The target is an RNA-binding protein from Oscillospiraceae, or possibly one domain of it. The site is a mixed surface of strands, loops and part of a helix, where nonpolar side chains lie among charged ones.

Target sequence: MAKKKEEAKALLYKGRQLVKRGNVIIYGDACDKYYLRMTILKTKMVEDVEVATYIYIELISSADDKTVKKAERQDMYEALDIGGFWLEEALGAN

The binder is a 114-residue nanobody with this starting sequence: QVQLQESGGGLVQAGGSLRLSCAASGSDLSGAGMGWYRQAPGKQREFVAISLDGLTFYAGSVKGRFTISRDNAKNTVYLQMNSLEPEDTAVYYCNVNINLREYWGQGTQVTVSA

Co-folded model of the target and the binder:
């Protein structure tokens, strides 16, 4: 049986979609004015599970796919915290 | 259709441990995005732990104390909760995402007494 090559791996986080493909996570919806892109640059194994330890975070304008804000974090929850804050302010500020 | 059944909640003393289970039926959980959330009285539902495409991460308040895991042969996801504190008291919900569709369990009550 042929396997599908590119199934999205996704979850809802605080009502928005987290979609992971490889080392890139998209948070939000590209149909909105902004979305968040997180690139996992380093990981380590903790008790047989992979944990991100260095994440590059970008708030992206959907109009031209250019980075509006950027940061780096060493923990995925912290990355989502700051990136989620940016996204909510950007979408709420119009 | 896909159904999630949580179990393992209950009353425990501070410093104790509980293991929550979320068994799925109606679909294979291999490769699914999976998570645990909780809602304390008077508060909004908050993130606890996520397992997504081999990546795991936790809310800061539970990091180092809680561990999410899965057993694909049993089609079940777990949350091991150690060093429980009264502030962990909440209804805990299992969440899965299959083919971009979200499913939630009914929740299991965890109560941690001082």
């Amino acid at each position: 049986m042929a396997k599908k090559k590119e199934e999205a791996k996704a979850l809802l986080y605080k009502g928005r979609q987290l979609v992971k493909r490889g080392n890139v996570i998209i948070y939000g919806d590209a149909c909105d004015k902004y979305y968040l892109r997180m690139t996992i640059l380093k990981t380590k194994m903790v008790e047989d599970v992979e944990v991100a330890t260095y994440i590059y975070i970008e708030l992206i304008s959907s109009a031209d796919d250019k980075t509006v804000k950027k940061a780096e974090r060493q923990d995925m929850y912290e990355a989502l915290d700051i990136g989620g804050f940016w996204l909510e302010e950007a979408l709420g500020a119009n | 259709q896909v159904q999630l059944q949580e179990s393992g909640g209950g009353l425990v003393q501070a410093g104790g441990s509980l293991r929550l289970s979320c068994a799925a039926s109606g679909s294979d959980l291999s490769g699914a995005g999976m998570g645990w959330y909780r809602q304390a009285p008077g508060k909004q539902r908050e993130f606890v732990a996520i397992s997504l495409d081999g990546l795991t991460f936790y809310a800061g308040s539970v990091k180092g104390r809680f561990t999410i895991s899965r057993d694909n042969a049993k089609n079940t996801v777990y949350l091991q909760m150690n060093s429980l504190e009264p502030e962990d008291t909440a209804v805990y919900y299992c969440n899965v995402n299959i083919n971009l569709r979200e499913y939630w369990g009914q929740g299991t009550q965890v109560t941690v007494s001082a």

Numbering runs sequentially along each chain, without an antibody scheme. Every structure and binding outcome here is computed, and none comes from measurement.

At the start, the binder's CDR2 lies against the target's strands, with binder Asp53 forming a salt bridge to target Lys20. CDR3 meets target Ala10, Leu11 and Leu12, while framework contacts include target Asp75 and Tyr77. All mutations are in the binder, and each mutant is made from the running best and compared with it.

## Mutant 1: L55R and A59T

L55R with A59T is predicted to bind far more weakly, and the starting design stays. Binder Leu55 originally rests against target Lys20, Ile40, Val51 and Ala52, and Ala59 against target Tyr77. The mutant cannot be placed reliably. Arginine may be ill suited to a largely nonpolar patch beside a lysine, but the two mutations are not separated.

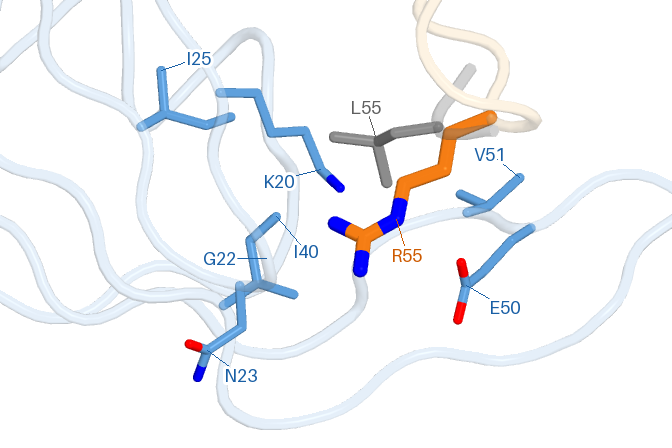
L55R laid onto the earlier pose near target Lys20, Ile40 and Val51, with the old side chain gray, the new one orange and target residues blue. The close-ups each come from a single predicted structure, whose polar contacts are dashed; the discussion ignores those that don't recur across predictions.

## Mutant 2: G31D

G31D ranks higher and becomes the running best. In CDR1, Gly31 only grazes target Lys9, whereas aspartate sits against it, plausibly helped by the opposite charge. The hydrogen bond to the backbone of target Leu12 also passes from binder Tyr37 to binder Asn97.

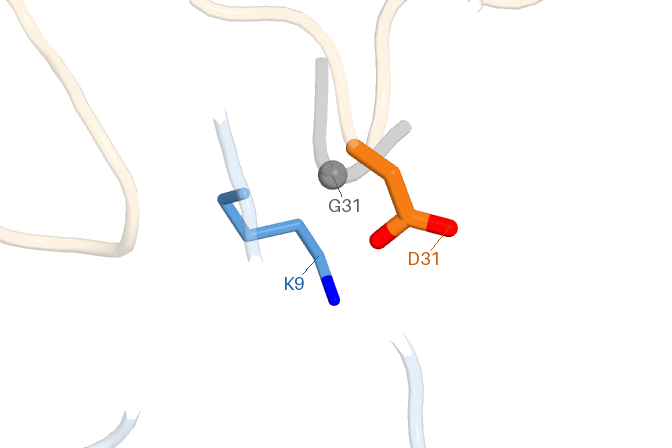
G31D beside target Lys9.

## Mutant 3: L52W

L52W leaves predicted binding about the same and is not kept. The tryptophan in CDR2 retains leucine's contacts with target Lys9, Ala10, Leu11 and Lys20 and adds Leu18. Losses nearby may offset that gain, among them a backbone hydrogen bond between binder Asp53 and target Lys20.

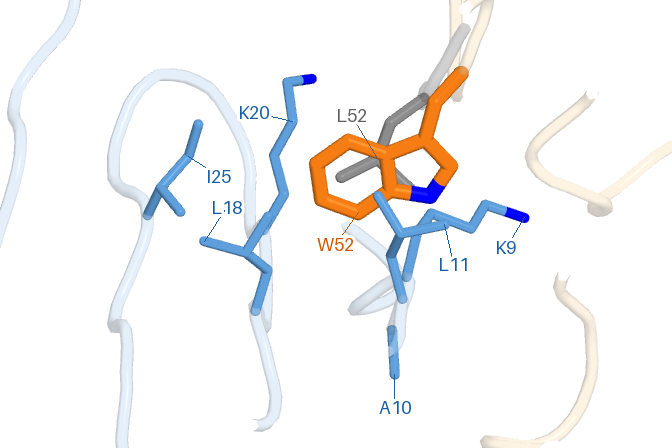
L52W among target Lys9, Ala10, Leu11, Leu18 and Lys20.

## Mutant 4: T56L and Y58F

Together, T56L and Y58F are predicted to be harmful and are dropped. Like threonine, binder Leu56 touches target Val49 and shares a backbone hydrogen bond with target Glu50, while residue 58 stays at the edge of target Tyr77. Binder Asp53 loses its backbone bond to target Lys20, but the contacts offer no clear explanation.

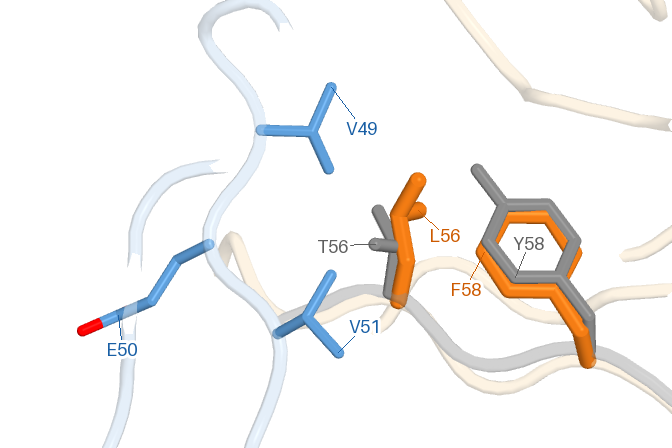
T56L and Y58F with target Val49, Glu50 and Val51.

## Mutant 5: M34Q and G54Y

The M34Q and G54Y mutant is far less likely to bind, by the model, and is discarded. Beforehand, Met34 in CDR1 hardly reaches target Leu11, and Gly54 in CDR2 bonds backbone to backbone with target Glu50. No dependable complex emerges afterward. Tyrosine might disturb that pairing, or glutamine might unsettle a position usually buried in the nanobody core.

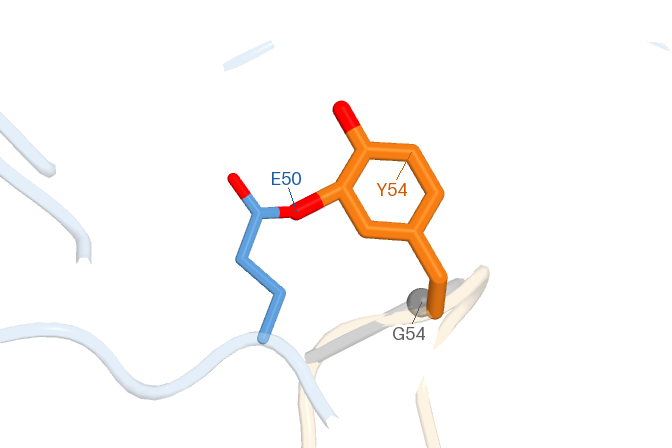
G54Y near target Glu50.

## Mutant 6: L52I and L100R

L52I with L100R ranks lower, so the running best stands. Binder Ile52 exchanges target Leu11 for Leu18 and keeps its other neighbors. In CDR3, Leu100 lies against target Ala10 and Gln17, whereas arginine finds no lasting partner. That loss may contribute, although either mutation could be responsible.

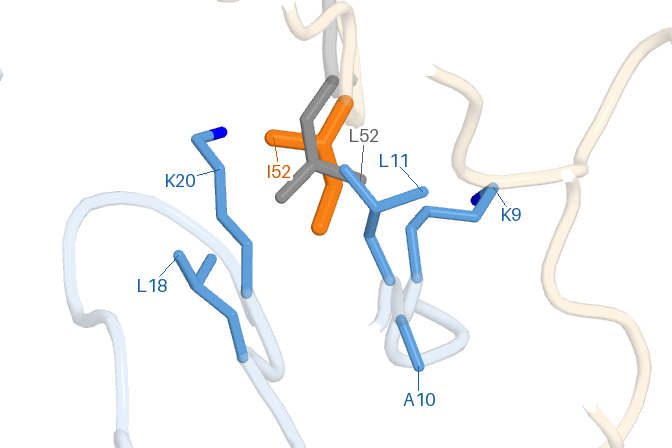
L52I with target Lys9, Ala10, Leu11, Leu18 and Lys20.

## Mutant 7: Y58F

Y58F alone is predicted to be harmless but brings no gain, and is not adopted. With or without its hydroxyl, the binder's ring only brushes target Tyr77. This points to T56L as the likelier cause of the decline in mutant 4.

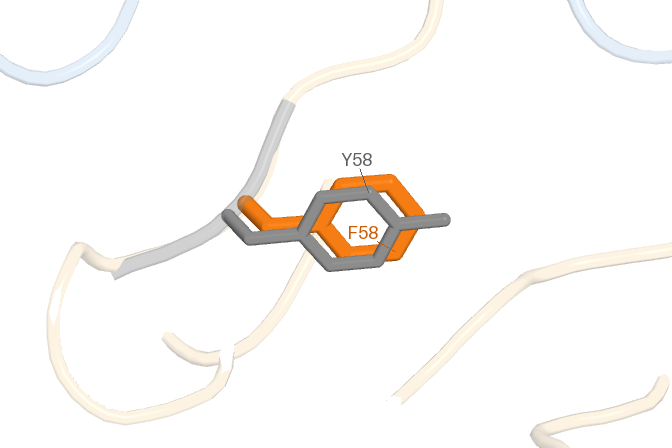
Y58F, with no target residue close enough to be drawn.

## Mutant 8: E102L

E102L is predicted to bind much more weakly and is rejected. Glu102 in CDR3 contacts target Leu12, and the mutant has no trustworthy placement on the target. Leucine would seem a reasonable neighbor for another leucine, so this contact does not explain the large drop.

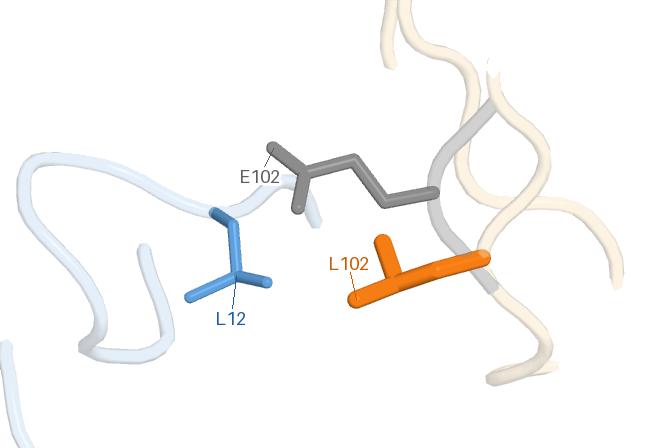
E102L near target Leu12.

## Mutant 9: D53W and N97W

Combining D53W and N97W ranks far lower, and neither is retained. In the running best, binder Asp53 makes a salt bridge and a backbone hydrogen bond with target Lys20, and binder Asn97 bonds to the backbone of target Leu12. The mutant's pose is uncertain. Bulky tryptophans probably cannot reproduce these short polar links, though the cost of each is unknown.

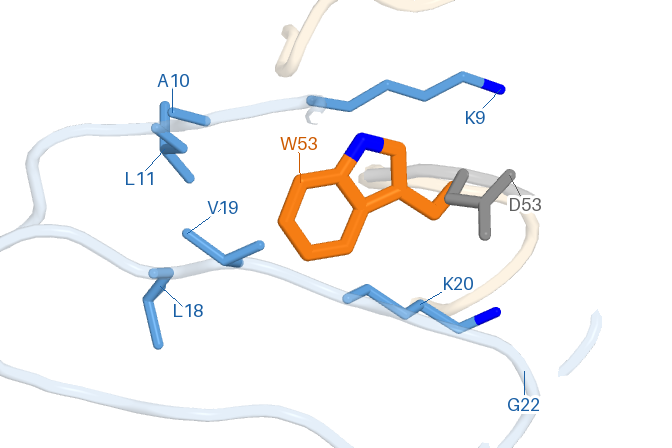
D53W near target Lys9, Leu18 and Lys20.

## Mutant 10: T56S and E102G

With T56S and E102G, the design is less likely to bind, by the model, and the pair is set aside. Binder Ser56 preserves the contact with target Val49 and the backbone bond to Glu50, while binder Gly102 nearly loses target Leu12. That loss may matter, but it is not isolated, and new hydrogen bonds to target Ala10 and Leu12 do not rescue the mutant.

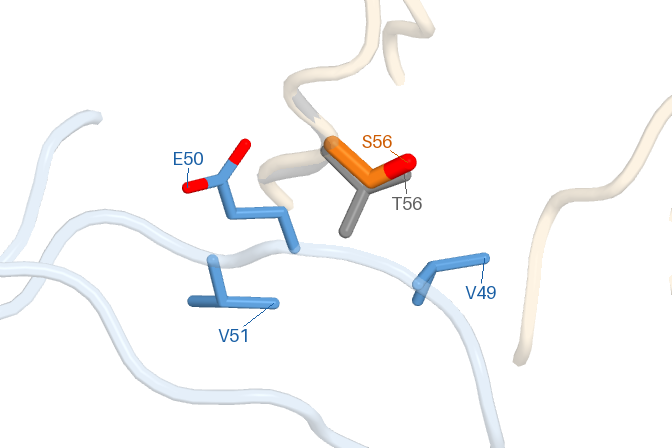
T56S beside target Val49, Glu50 and Val51.

## Mutant 11: T56G and Y58F

T56G with Y58F is predicted to bind more tightly, and both join G31D in the running best. Binder Gly56 gives up target Val49 but keeps the backbone bond to Glu50. Framework Ile68 now meets Val49, and binder Tyr37 regains its bond to target Leu12.

Binder Phe58 remains peripheral and is neutral alone, so T56G is the likelier contributor. Removing the side chain may let the framework settle closer to the target strand.

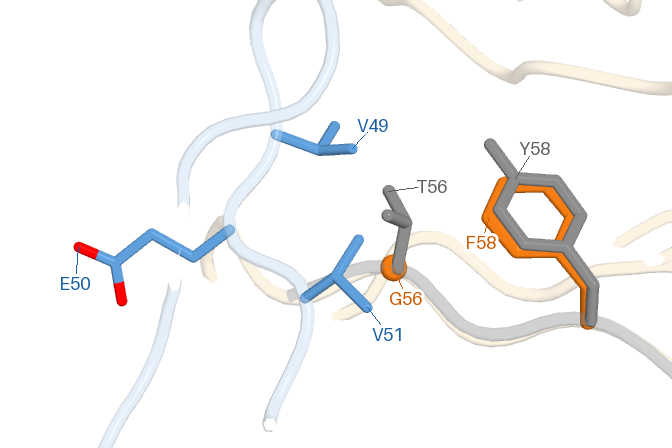
T56G and Y58F alongside target Val49, Glu50 and Val51.

## Mutant 12: L55E and L100P

The pair L55E and L100P is predicted to be very harmful and goes no further. Binder Leu55 normally contacts target Lys20, Ile40, Glu50, Val51 and Ala52, and binder Leu100 touches target Gln17. The model gives no reliable arrangement for the mutant. As in mutant 1, a charge at position 55 may be poorly tolerated, though proline could also distort CDR3.

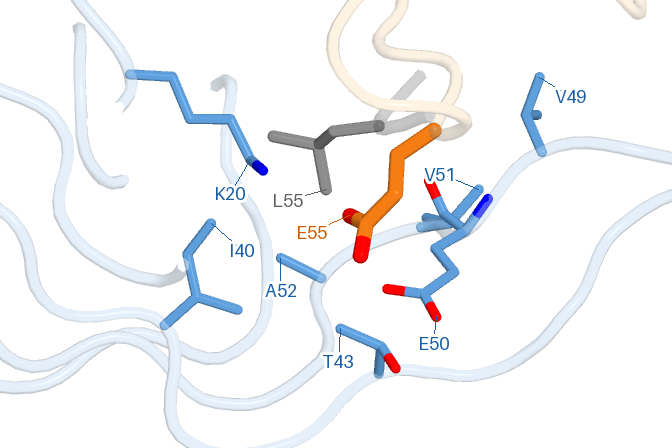
L55E laid onto the earlier pose near target Lys20, Ile40, Glu50 and Val51.

## Mutant 13: G54W and F57I

G54W with F57I ranks about level with the running best and is not carried forward. Binder Trp54 keeps the backbone bond to target Glu50 and adds contacts that include target Lys20, Ile40 and Thr43, while binder Leu55 loses target Val51 and Ala52. Binder Ile57 trades target Leu18 for Tyr77. Gains and losses may cancel. A large ring evidently can fit at position 54, so bulk alone is unlikely to explain mutant 5.

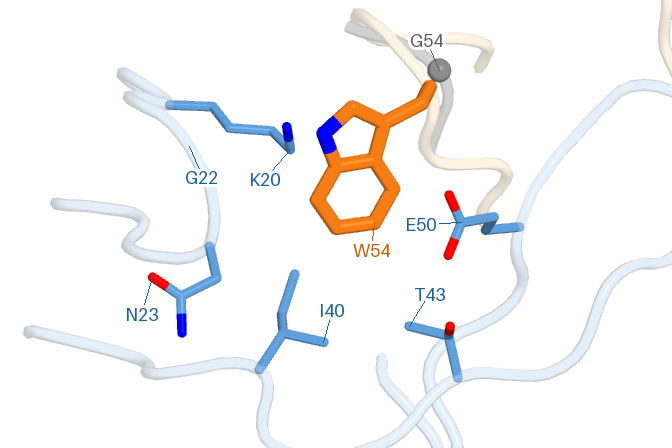
G54W among target Lys20, Ile40, Thr43 and Glu50.

## Mutant 14: L52W and F57I

L52W and F57I together make the design more likely to bind, by the model, and both enter the running best. Binder Trp52 adds target Leu11 and Leu18 to this position's contacts. Binder Ile57 releases target Leu18 and Leu80, keeps Met76 and gains Tyr77.

Neither mutation brings a gain in its earlier setting. One reading is that the smaller residue at 57 leaves room for tryptophan at target Leu18, although the background has also changed since mutant 3.

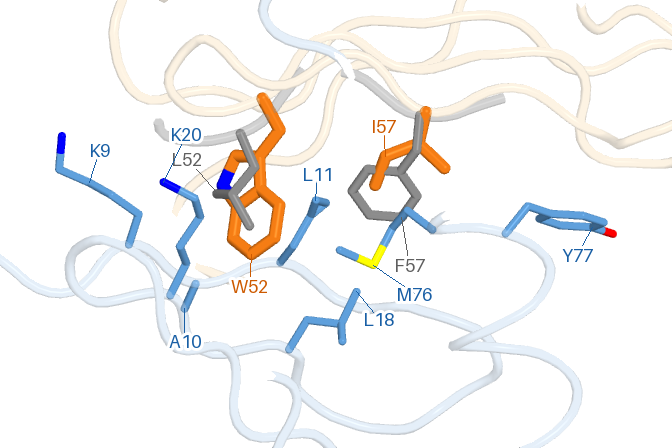
L52W and F57I with target Leu11, Leu18, Lys20, Met76 and Tyr77.

## Mutant 15: I50V and S51Y

Predicted binding is essentially unchanged by I50V and S51Y, and the running best is retained. Binder Val50 loses a marginal contact with target Leu11. Binder Tyr51 reaches target Val49, but framework Ile68 and Thr67 let go of target Val49 and Val46, suggesting an exchange of contacts without net benefit.

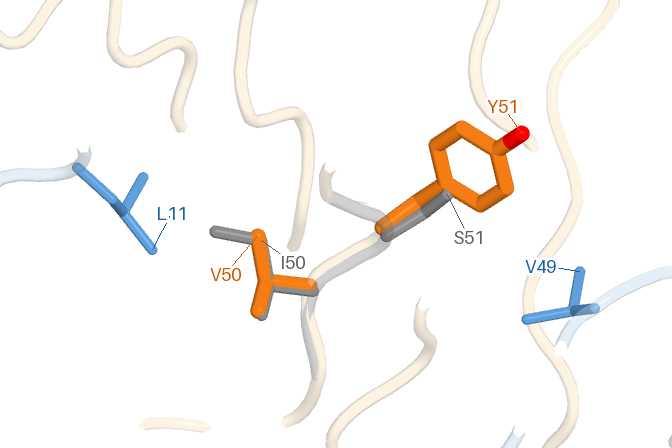
I50V and S51Y near target Leu11 and Val49.

## Mutant 16: I98W and E102L

I98W with E102L is predicted to be helpful, giving a new running best. In CDR3, neither isoleucine nor tryptophan at 98 makes a persistent target contact, and residue 102 only skims target Leu12 before and after. The contacts do not account for the gain. Because E102L alone ranks far lower in mutant 8, its effect appears to depend on Trp98 or the intervening mutations, perhaps through loop shape.

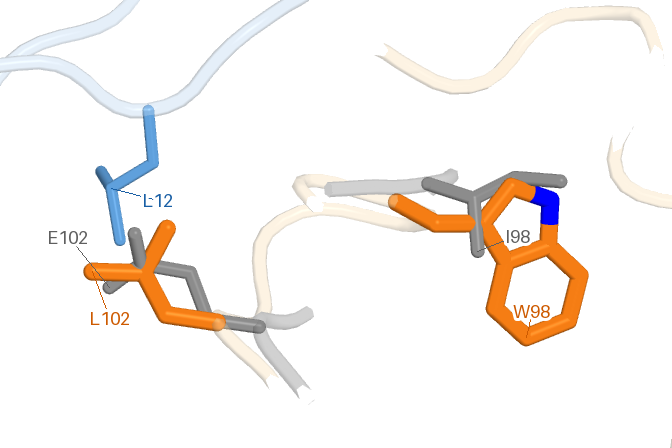
I98W and E102L with target Leu12.

## The final design

Mutant 16 is the best overall. It carries G31D, L52W, T56G, F57I, Y58F, I98W and E102L, ranks far higher than the start and has a confidently predicted interface.

Final sequence: QVQLQESGGGLVQAGGSLRLSCAASGSDLSDAGMGWYRQAPGKQREFVAISWDGLGIFAGSVKGRFTISRDNAKNTVYLQMNSLEPEDTAVYYCNVNWNLRLYWGQGTQVTVSA

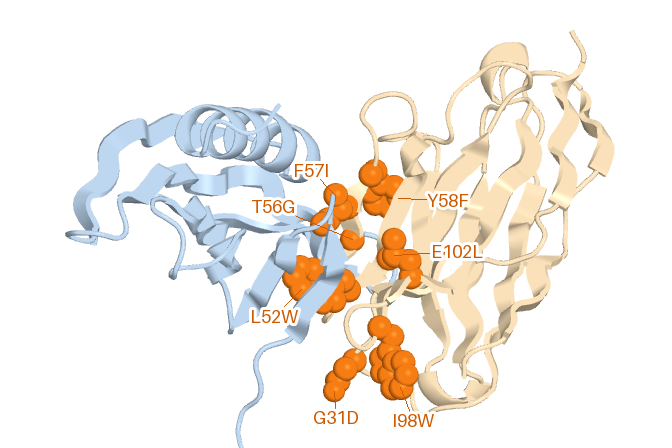
The final complex, with the target pale blue, the binder pale orange and side chains that differ from the start as orange spheres.

The predictions favor a binder whose CDR2 pairs with the backbone of target Glu50 through positions 54 and 56, with glycine faring best at 56. Nonpolar side chains surround this pairing: Trp52 across target Leu11 and Leu18, Leu55 against target Ile40, and Ile57 against target Met76 and Tyr77. Trp52 and Ile57 are favored as a pair.

Acidic side chains at binder positions 31 and 53 suit target Lys9 and Lys20, although Asp31 also lies near the like charge of target Glu7. In CDR3, Asn97 supplies a hydrogen bond to the backbone of target Leu12, and Leu100 meets target Gln17. The framework extends the interface, with Phe47 on target Tyr77, Ile68 on target Val49 and Lys63 bridging to target Asp75.

The predictions argue against a charge at binder position 55, leucine at 56, arginine or proline at 100, tryptophans at 53 and 97, and Gln34 with Tyr54, though all these warnings come from double mutants. Leucine at 102 is favored only alongside Trp98 in the later design, and should not be assumed to help alone.